# Tuning a minibinder against a mannose-phosphate isomerase-like protein

The target is a MannoseP isomerase/GMP-like beta-helix domain-containing protein from an Atribacteria bacterium, and the sequence here may be just one domain of it.

Target sequence: MEKVSNRLVVKGDFSWDDIGSWTSMERIFPQDKDGNVVQGGHEGVDTKKCVIVNDEGLIVTIGLSDLVIVSSGDIKLIYPKKREGDLKKIIKSIANNEKYKKYL

The site spans a helical stretch around W16 and W22, strands and loops around D55 and S72, and helical residues including E84 and I91. An 82-residue minibinder meets it with its second and third helices.

Starting binder: ESVFEELKKRVQPELFEVLLAIAENFVEKGFSRDEAKFRFRFLYVLIRNRFRKNGMEIPESYEETLEVFLELFDVLKERYNQ

Predicted starting complex, target first:
Amino acid sequence: MEKVSNRLVVKGDFSWDDIGSWTSMERIFPQDKDGNVVQGGHEGVDTKKCVIVNDEGLIVTIGLSDLVIVSSGDIKLIYPKKREGDLKKIIKSIANNEKYKKYL
Amino acid sequence: ESVFEELKKRVQPELFEVLLAIAENFVEKGFSRDEAKFRFRFLYVLIRNRFRKNGMEIPESYEETLEVFLELFDVLKERYNQ
């Protein structure tokens, strides 16, 4: 069995230097027939034009569109794609909350 | 460059190349260190999923990976501002 170089496969699908925002992933990764980019476990009903990245388990969506949904262990990030510019605001908010700043 | 050679030794070569590319991109986009760290928390999920899809594991811990990424970011950001 001929082995594809791990280096080429990890890099060859896209350029990591293009990954500056979650919304850029729609240009980089294949979209399914509903316009979603899905990495990891997901099931949806009427889910369209979302970017969904799941580290483990299952994310289920019903009737959602135009969202970024990312699960990373004990933190979940969900926002409308057009609000990408507001990530600075949530970072400040978390940093000022003694209870949650550990997640930074 | 001596710093880069030491950092290369701390993670597998394929991971180092990914971390360097992301760090360069984040510096070019003007992210603060706090923003880079926060964004990396979630981007790491994509990195690991892509490695696994290609039959690779990342043996280094998240913390070790993050340390290398942030050192790359710090060095590159300093050079970018010169």

Every structure and outcome here is a prediction, with no binding measurements behind it. Each candidate is built on the best design so far, the parent. Residues belong to the binder unless marked as the target's.

## K37->A/R39->Y/R50->Q

What happens when three positive charges go? K37 touches target L104, R39 bonds to target E84 and the G20 backbone, and R50 lies against target W16 and F29.

Predicted binding is about the same, so the parent stays. A37 scarcely reaches target L104, Y39 rests on target L87, and Q50 keeps target W16. A new hydrogen bond from N49 to target Q39 may offset the losses.

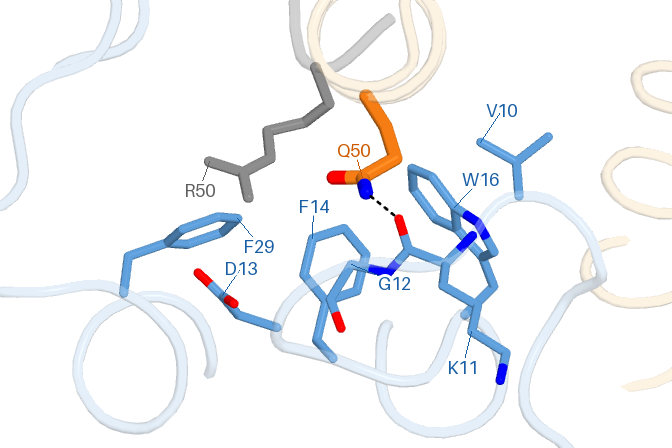
R50->Q near target F14, W16 and F29, with the old side chain gray, the new one orange and target residues blue. These views use one predicted model apiece and draw its polar contacts as dashes; a bond that most other predictions lack is treated as absent in the text.

## E35->K/R39->E/I47->K

Can the interface take rearranged charges? E35 touches target K88 and I91, R39 pairs with target E84, and I47 leans on target W16.

The modelled interaction gets weaker, and the swaps are dropped. K35 keeps only target I91, E39 hydrogen-bonds to target W22, and K47 moves to target F14. Placing like charges near target K88 and E84 may contribute.

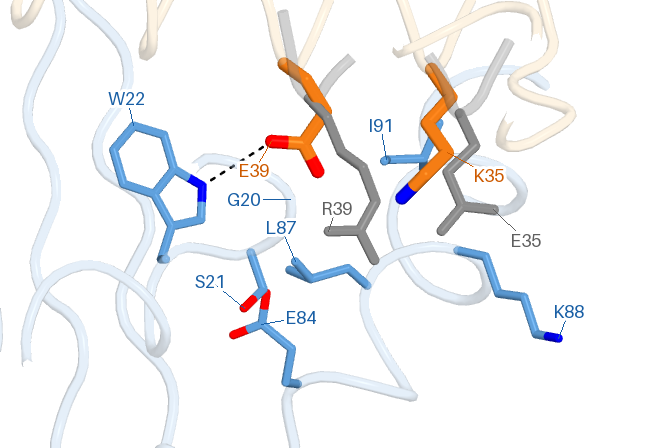
R39->E and E35->K near target W22, E84, K88 and I91.

## V18->P/F42->A

How much do two hydrophobic side chains matter? V18 touches target W16, while F42 nestles among target W22, V70, S72, I75 and L77.

The pair is predicted to be harmless, though no gain, and the parent stands. P18 has no lasting contact and A42 retains only target W22. The contacts don't explain why so much lost packing costs so little.

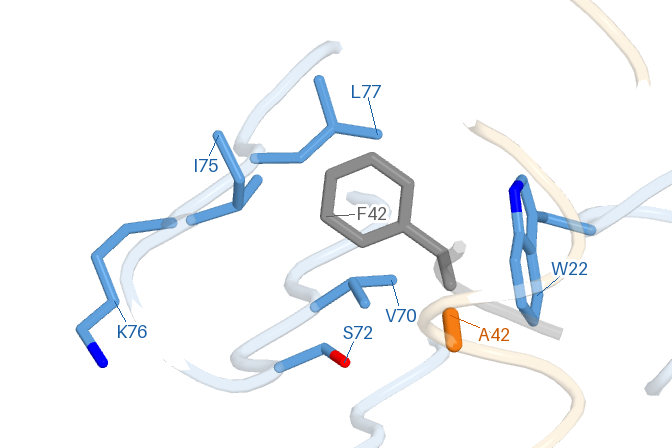
F42->A beside target W22, V70, I75 and L77.

## E14->D/F42->R/L46->N

Do polar residues suit the middle of the interface? E14 has no regular contact, F42 fills its pocket beside target W22, and L46 touches target W16, M25, F29 and Q39.

This candidate is predicted to bind worse and is discarded. No reliable binding arrangement emerges. Burying a charge and an amide among greasy side chains is a plausible cause.

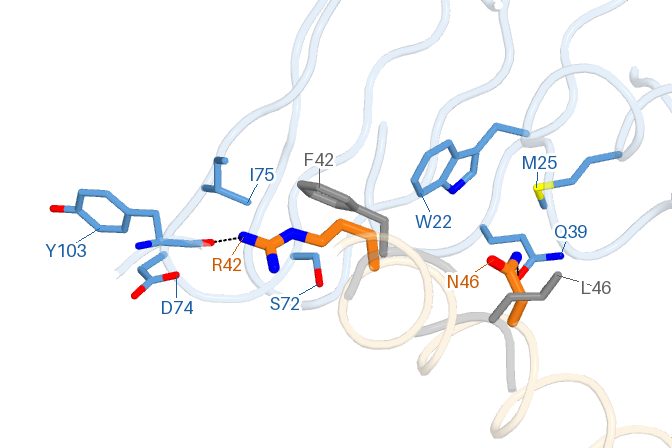
F42->R and L46->N near target W22, M25, Q39 and I75.

## V18->P/A21->G/E28->R

What does reworking the second helix do? V18 rests on target W16, A21 grazes it, and E28 makes no consistent contact.

The trio is predicted to improve binding and becomes the parent. P18 sits on target W16, G21 skims target W16 and D17, and R28 hydrogen-bonds to the target's D17 backbone. Smaller residues may let the helix settle closer, and arginine should suit this acidic patch, but no single swap can take the credit.

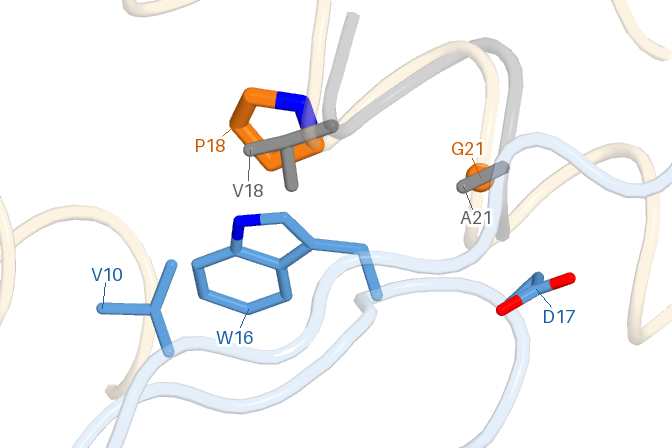
V18->P and A21->G beside target W16 and D17.

## E17->Y/F26->L/R41->W

Can the aromatic rings be redistributed? E17 touches target W16 and F26 touches target G20. R41 pairs with target D74, lies on target I75, and bonds through its backbone to target S72.

The modelled interaction gets much weaker, so the parent stays. The binder finds no convincing placement. Tryptophan cannot keep the salt bridge and may crowd the loop, although the other swaps could share the blame.

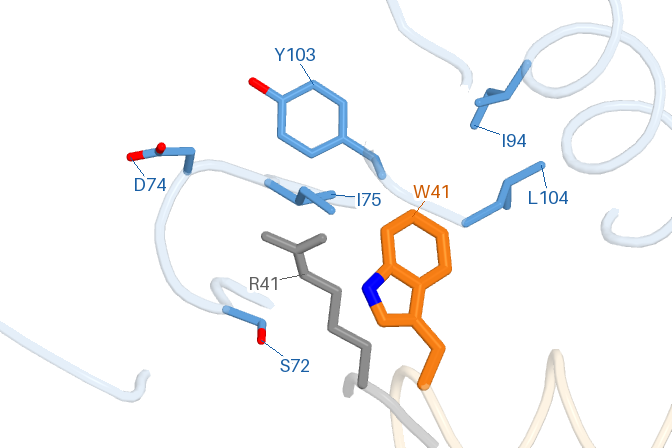
R41->W near target S72, D74 and I75.

## V45->A/L66->R

What follows from trimming one side chain and charging another? V45 touches target V53, D55 and S72, while L66, on the fourth helix, has no steady partner.

This candidate is predicted to bind better and takes over as parent. A45 keeps target D55 and S72, R66 still has no partner, and K37 and R41 gain hydrogen bonds to the target backbone at L104 and S72. Alanine may allow a closer approach, though its effect isn't isolated.

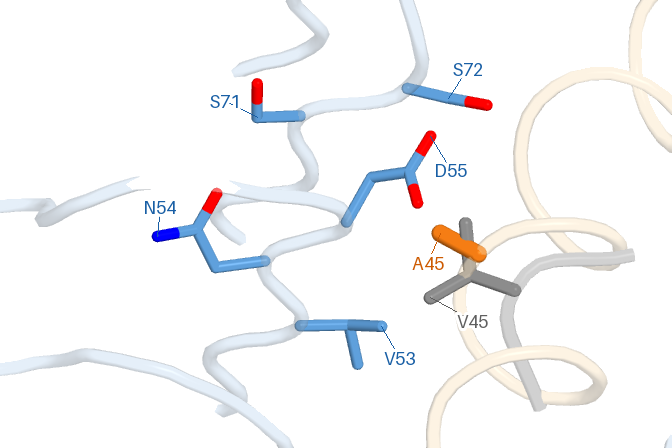
V45->A beside target V53, D55 and S72.

## L43->Y/L46->Y/I47->M

Is there room for larger side chains? L43 touches target I19 and W22, L46 touches target W16, M25, F29 and Q39, and I47 touches target W16.

The modelled interaction hardly changes, and the parent is kept. Y43 hydrogen-bonds to the target's I19 backbone, Y46 also reaches target I19 and W22, and M47 holds target W16. R28 loses its bond to target D17, perhaps cancelling the gains.

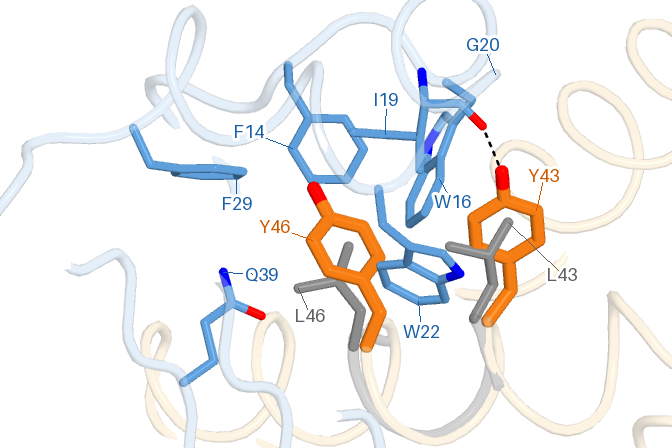
L46->Y and L43->Y near target W16, I19, W22 and F29.

## K37->R/N49->Y/R50->I

Are these polar residues replaceable? K37 bonds to the target's L104 backbone, N49 touches target Q39 and bonds to the backbone of target G40 and N54, and R50 lies on target F14, W16 and F29.

The swaps are predicted to be harmless, but aren't adopted. R37 and I50 keep the old partners, while Y49 touches target Q39 and G40 without the hydrogen bonds. Position 50 seems to serve mainly through packing.

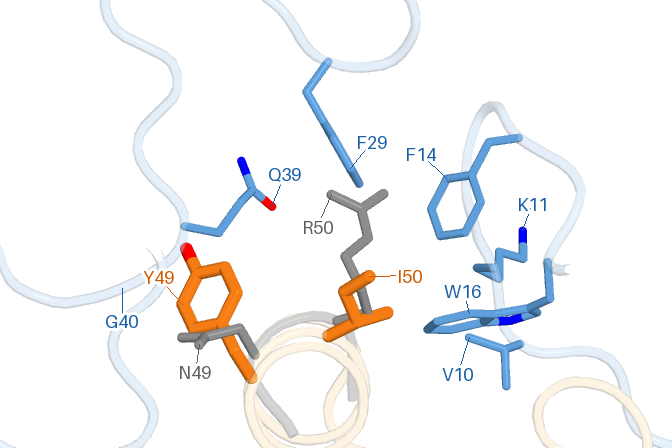
R50->I and N49->Y near target W16, F29, Q39 and G40.

## K37->E/F42->L

What about a charge reversal alongside a lost ring? K37 bonds to target L104, and F42 contacts target W22, V70, I75, K76 and L77.

Predicted binding holds level, leaving the parent in place. E37 touches target L104 without the bond, and L42 keeps every partner except target K76. Leucine appears greasy enough for this pocket.

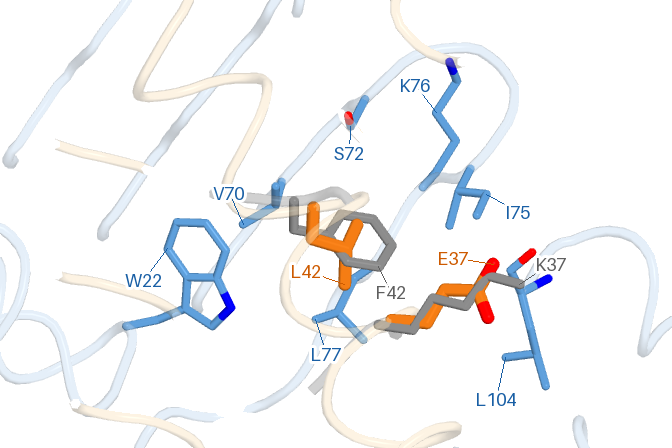
F42->L and K37->E near target W22, V70, I75 and L104.

## R41->S

What does R41 contribute alone? It hydrogen-bonds to target S72, lies against target S72 and I75, and forms a salt bridge with target D74.

The swap is predicted to be harmful and is rejected. S41 retains only its backbone's bond to target S72. Serine presumably lacks both the reach for packing and the charge for pairing.

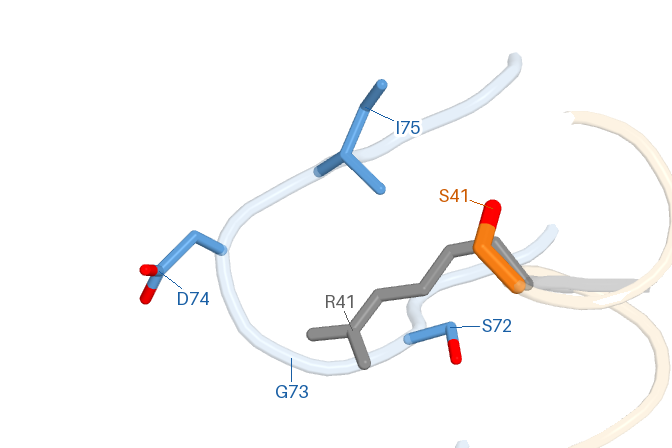
R41->S beside target S72, D74 and I75.

## A45->E/I47->P

How does the third helix respond to an acid and a proline? A45 touches target D55 and S72, and I47 touches target W16.

The candidate is predicted to bind far worse and is set aside. The binder shifts, E45 sits against the like-charged target D55, and P47 still touches target W16 while L46 loses it. Charge repulsion and a proline-distorted helix are both likely causes.

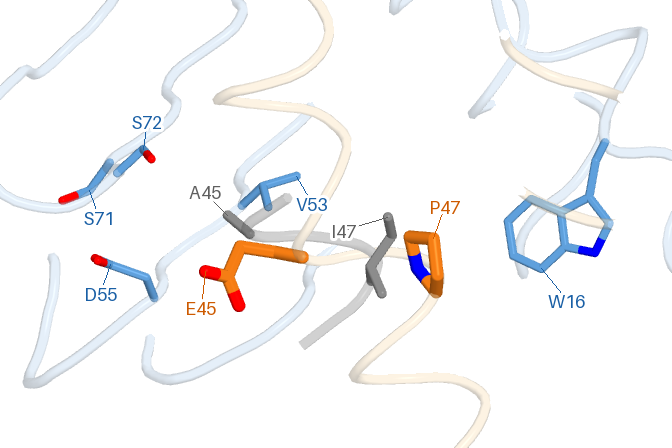
A45->E and I47->P near target W16, D55 and S72.

## E24->P/L43->F/R48->H

Do the flanking charges matter? E24 lies near the like-charged target D17, L43 touches target I19 and W22, and R48 pairs with target D55 and E56.

The predicted interaction is much the same, and the parent remains. P24 makes no regular contact, F43 adds target S21, and H48 only brushes the two acids. Less repulsion and more packing may balance the lost salt bridges.

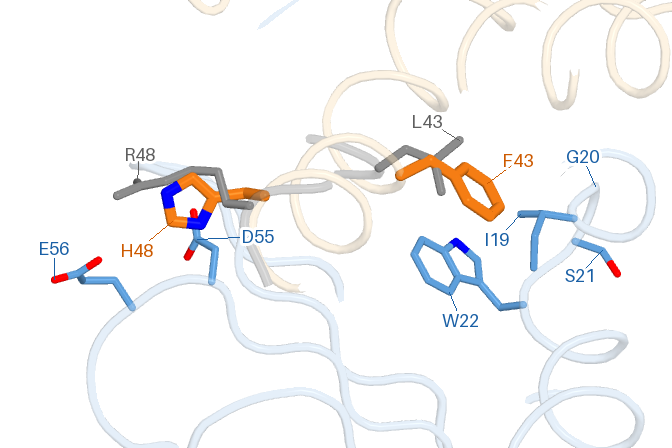
L43->F and R48->H near target I19, W22, D55 and E56.

## E35->D/R41->K/N49->L

What do two like-for-like swaps and a leucine bring? E35 touches target K88 and I91, R41 pairs with target D74, and N49 bonds to the backbone of target G40 and N54.

Together they are predicted to be neutral, so the parent stays. D35 keeps target I91, and L49 lies against target Q39, G40, N54 and D55. K41 preserves the salt bridge and the contact with target I75, which probably explains why it fares better than serine.

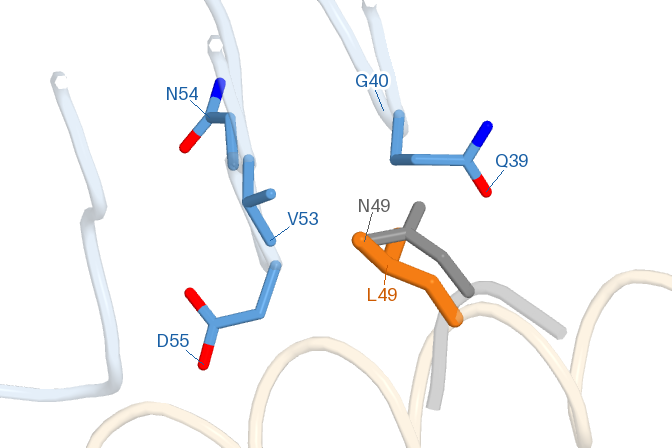
N49->L beside target Q39, G40, N54 and D55.

## N49->V

How does a small branched residue do here? N49 touches target Q39 and offers its amide to the backbone of target G40 and N54.

Valine is predicted to be helpful, and this becomes the parent. V49 contacts target Q39, G40 and D55, and L46 picks up target V53. A compact nonpolar fit may outweigh the lost hydrogen bonds. Bulkier tyrosine and leucine brought no gain, though both came with other swaps.

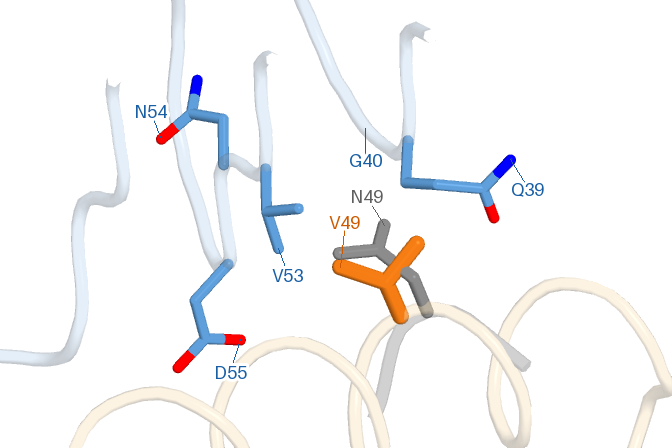
N49->V beside target Q39, G40, V53 and D55.

## F42->A/L43->A/R79->Q

Can two neighbors shrink at once? F42 sits among target W22, V70, S72, I75, K76 and L77, L43 covers target I19 and W22, and R79 has no steady contact.

The swaps are predicted to impair binding and are dropped. A42 keeps only target W22, A43 scarcely reaches its partners, and Q79 still has none. Since F42->A was tolerated in an earlier parent, losing both side chains may be what hurts.

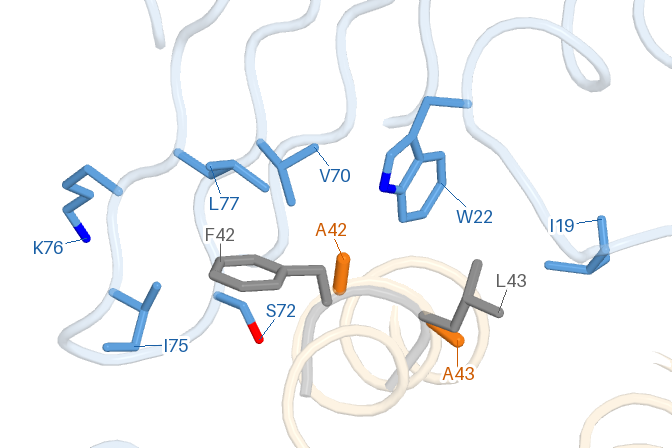
F42->A and L43->A near target I19, W22, V70 and I75.

## The best design and what this target wants

The best design carries V18->P/A21->G/E28->R/V45->A/N49->V/L66->R. It is predicted to bind far better than the start, with a confidently modelled interface.

Final binder: ESVFEELKKRVQPELFEPLLGIAENFVRKGFSRDEAKFRFRFLYALIRVRFRKNGMEIPESYEETREVFLELFDVLKERYNQ

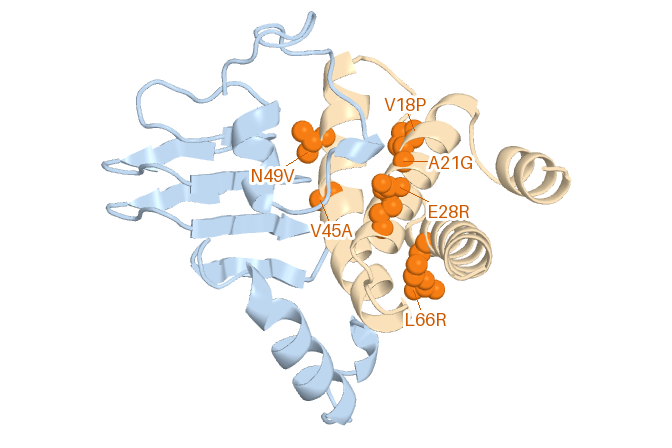
The whole final complex, with the target pale blue, the binder pale orange, and side chains that differ from the start as orange spheres.

The predictions favor a hydrophobic third-helix face: F38 against target I91 and I94, and positions 42, 43, 46 and 47 over the surface around target W16 and W22. Leucine is tolerated at 42, and aromatics at 43 and 46. They also favor a long positive side chain at 41 for target D74, a small one at 45, and valine at 49. P18, G21 and R28 help as a set near target W16 and D17, while positions 37 and 50 are permissive.

Serine at 41 is best avoided. So, on the evidence of combined swaps, are tryptophan at 41, polar residues at 42 and 46, alanines at both 42 and 43, like charges facing target D55, E84 or K88, and proline in the middle of the third helix.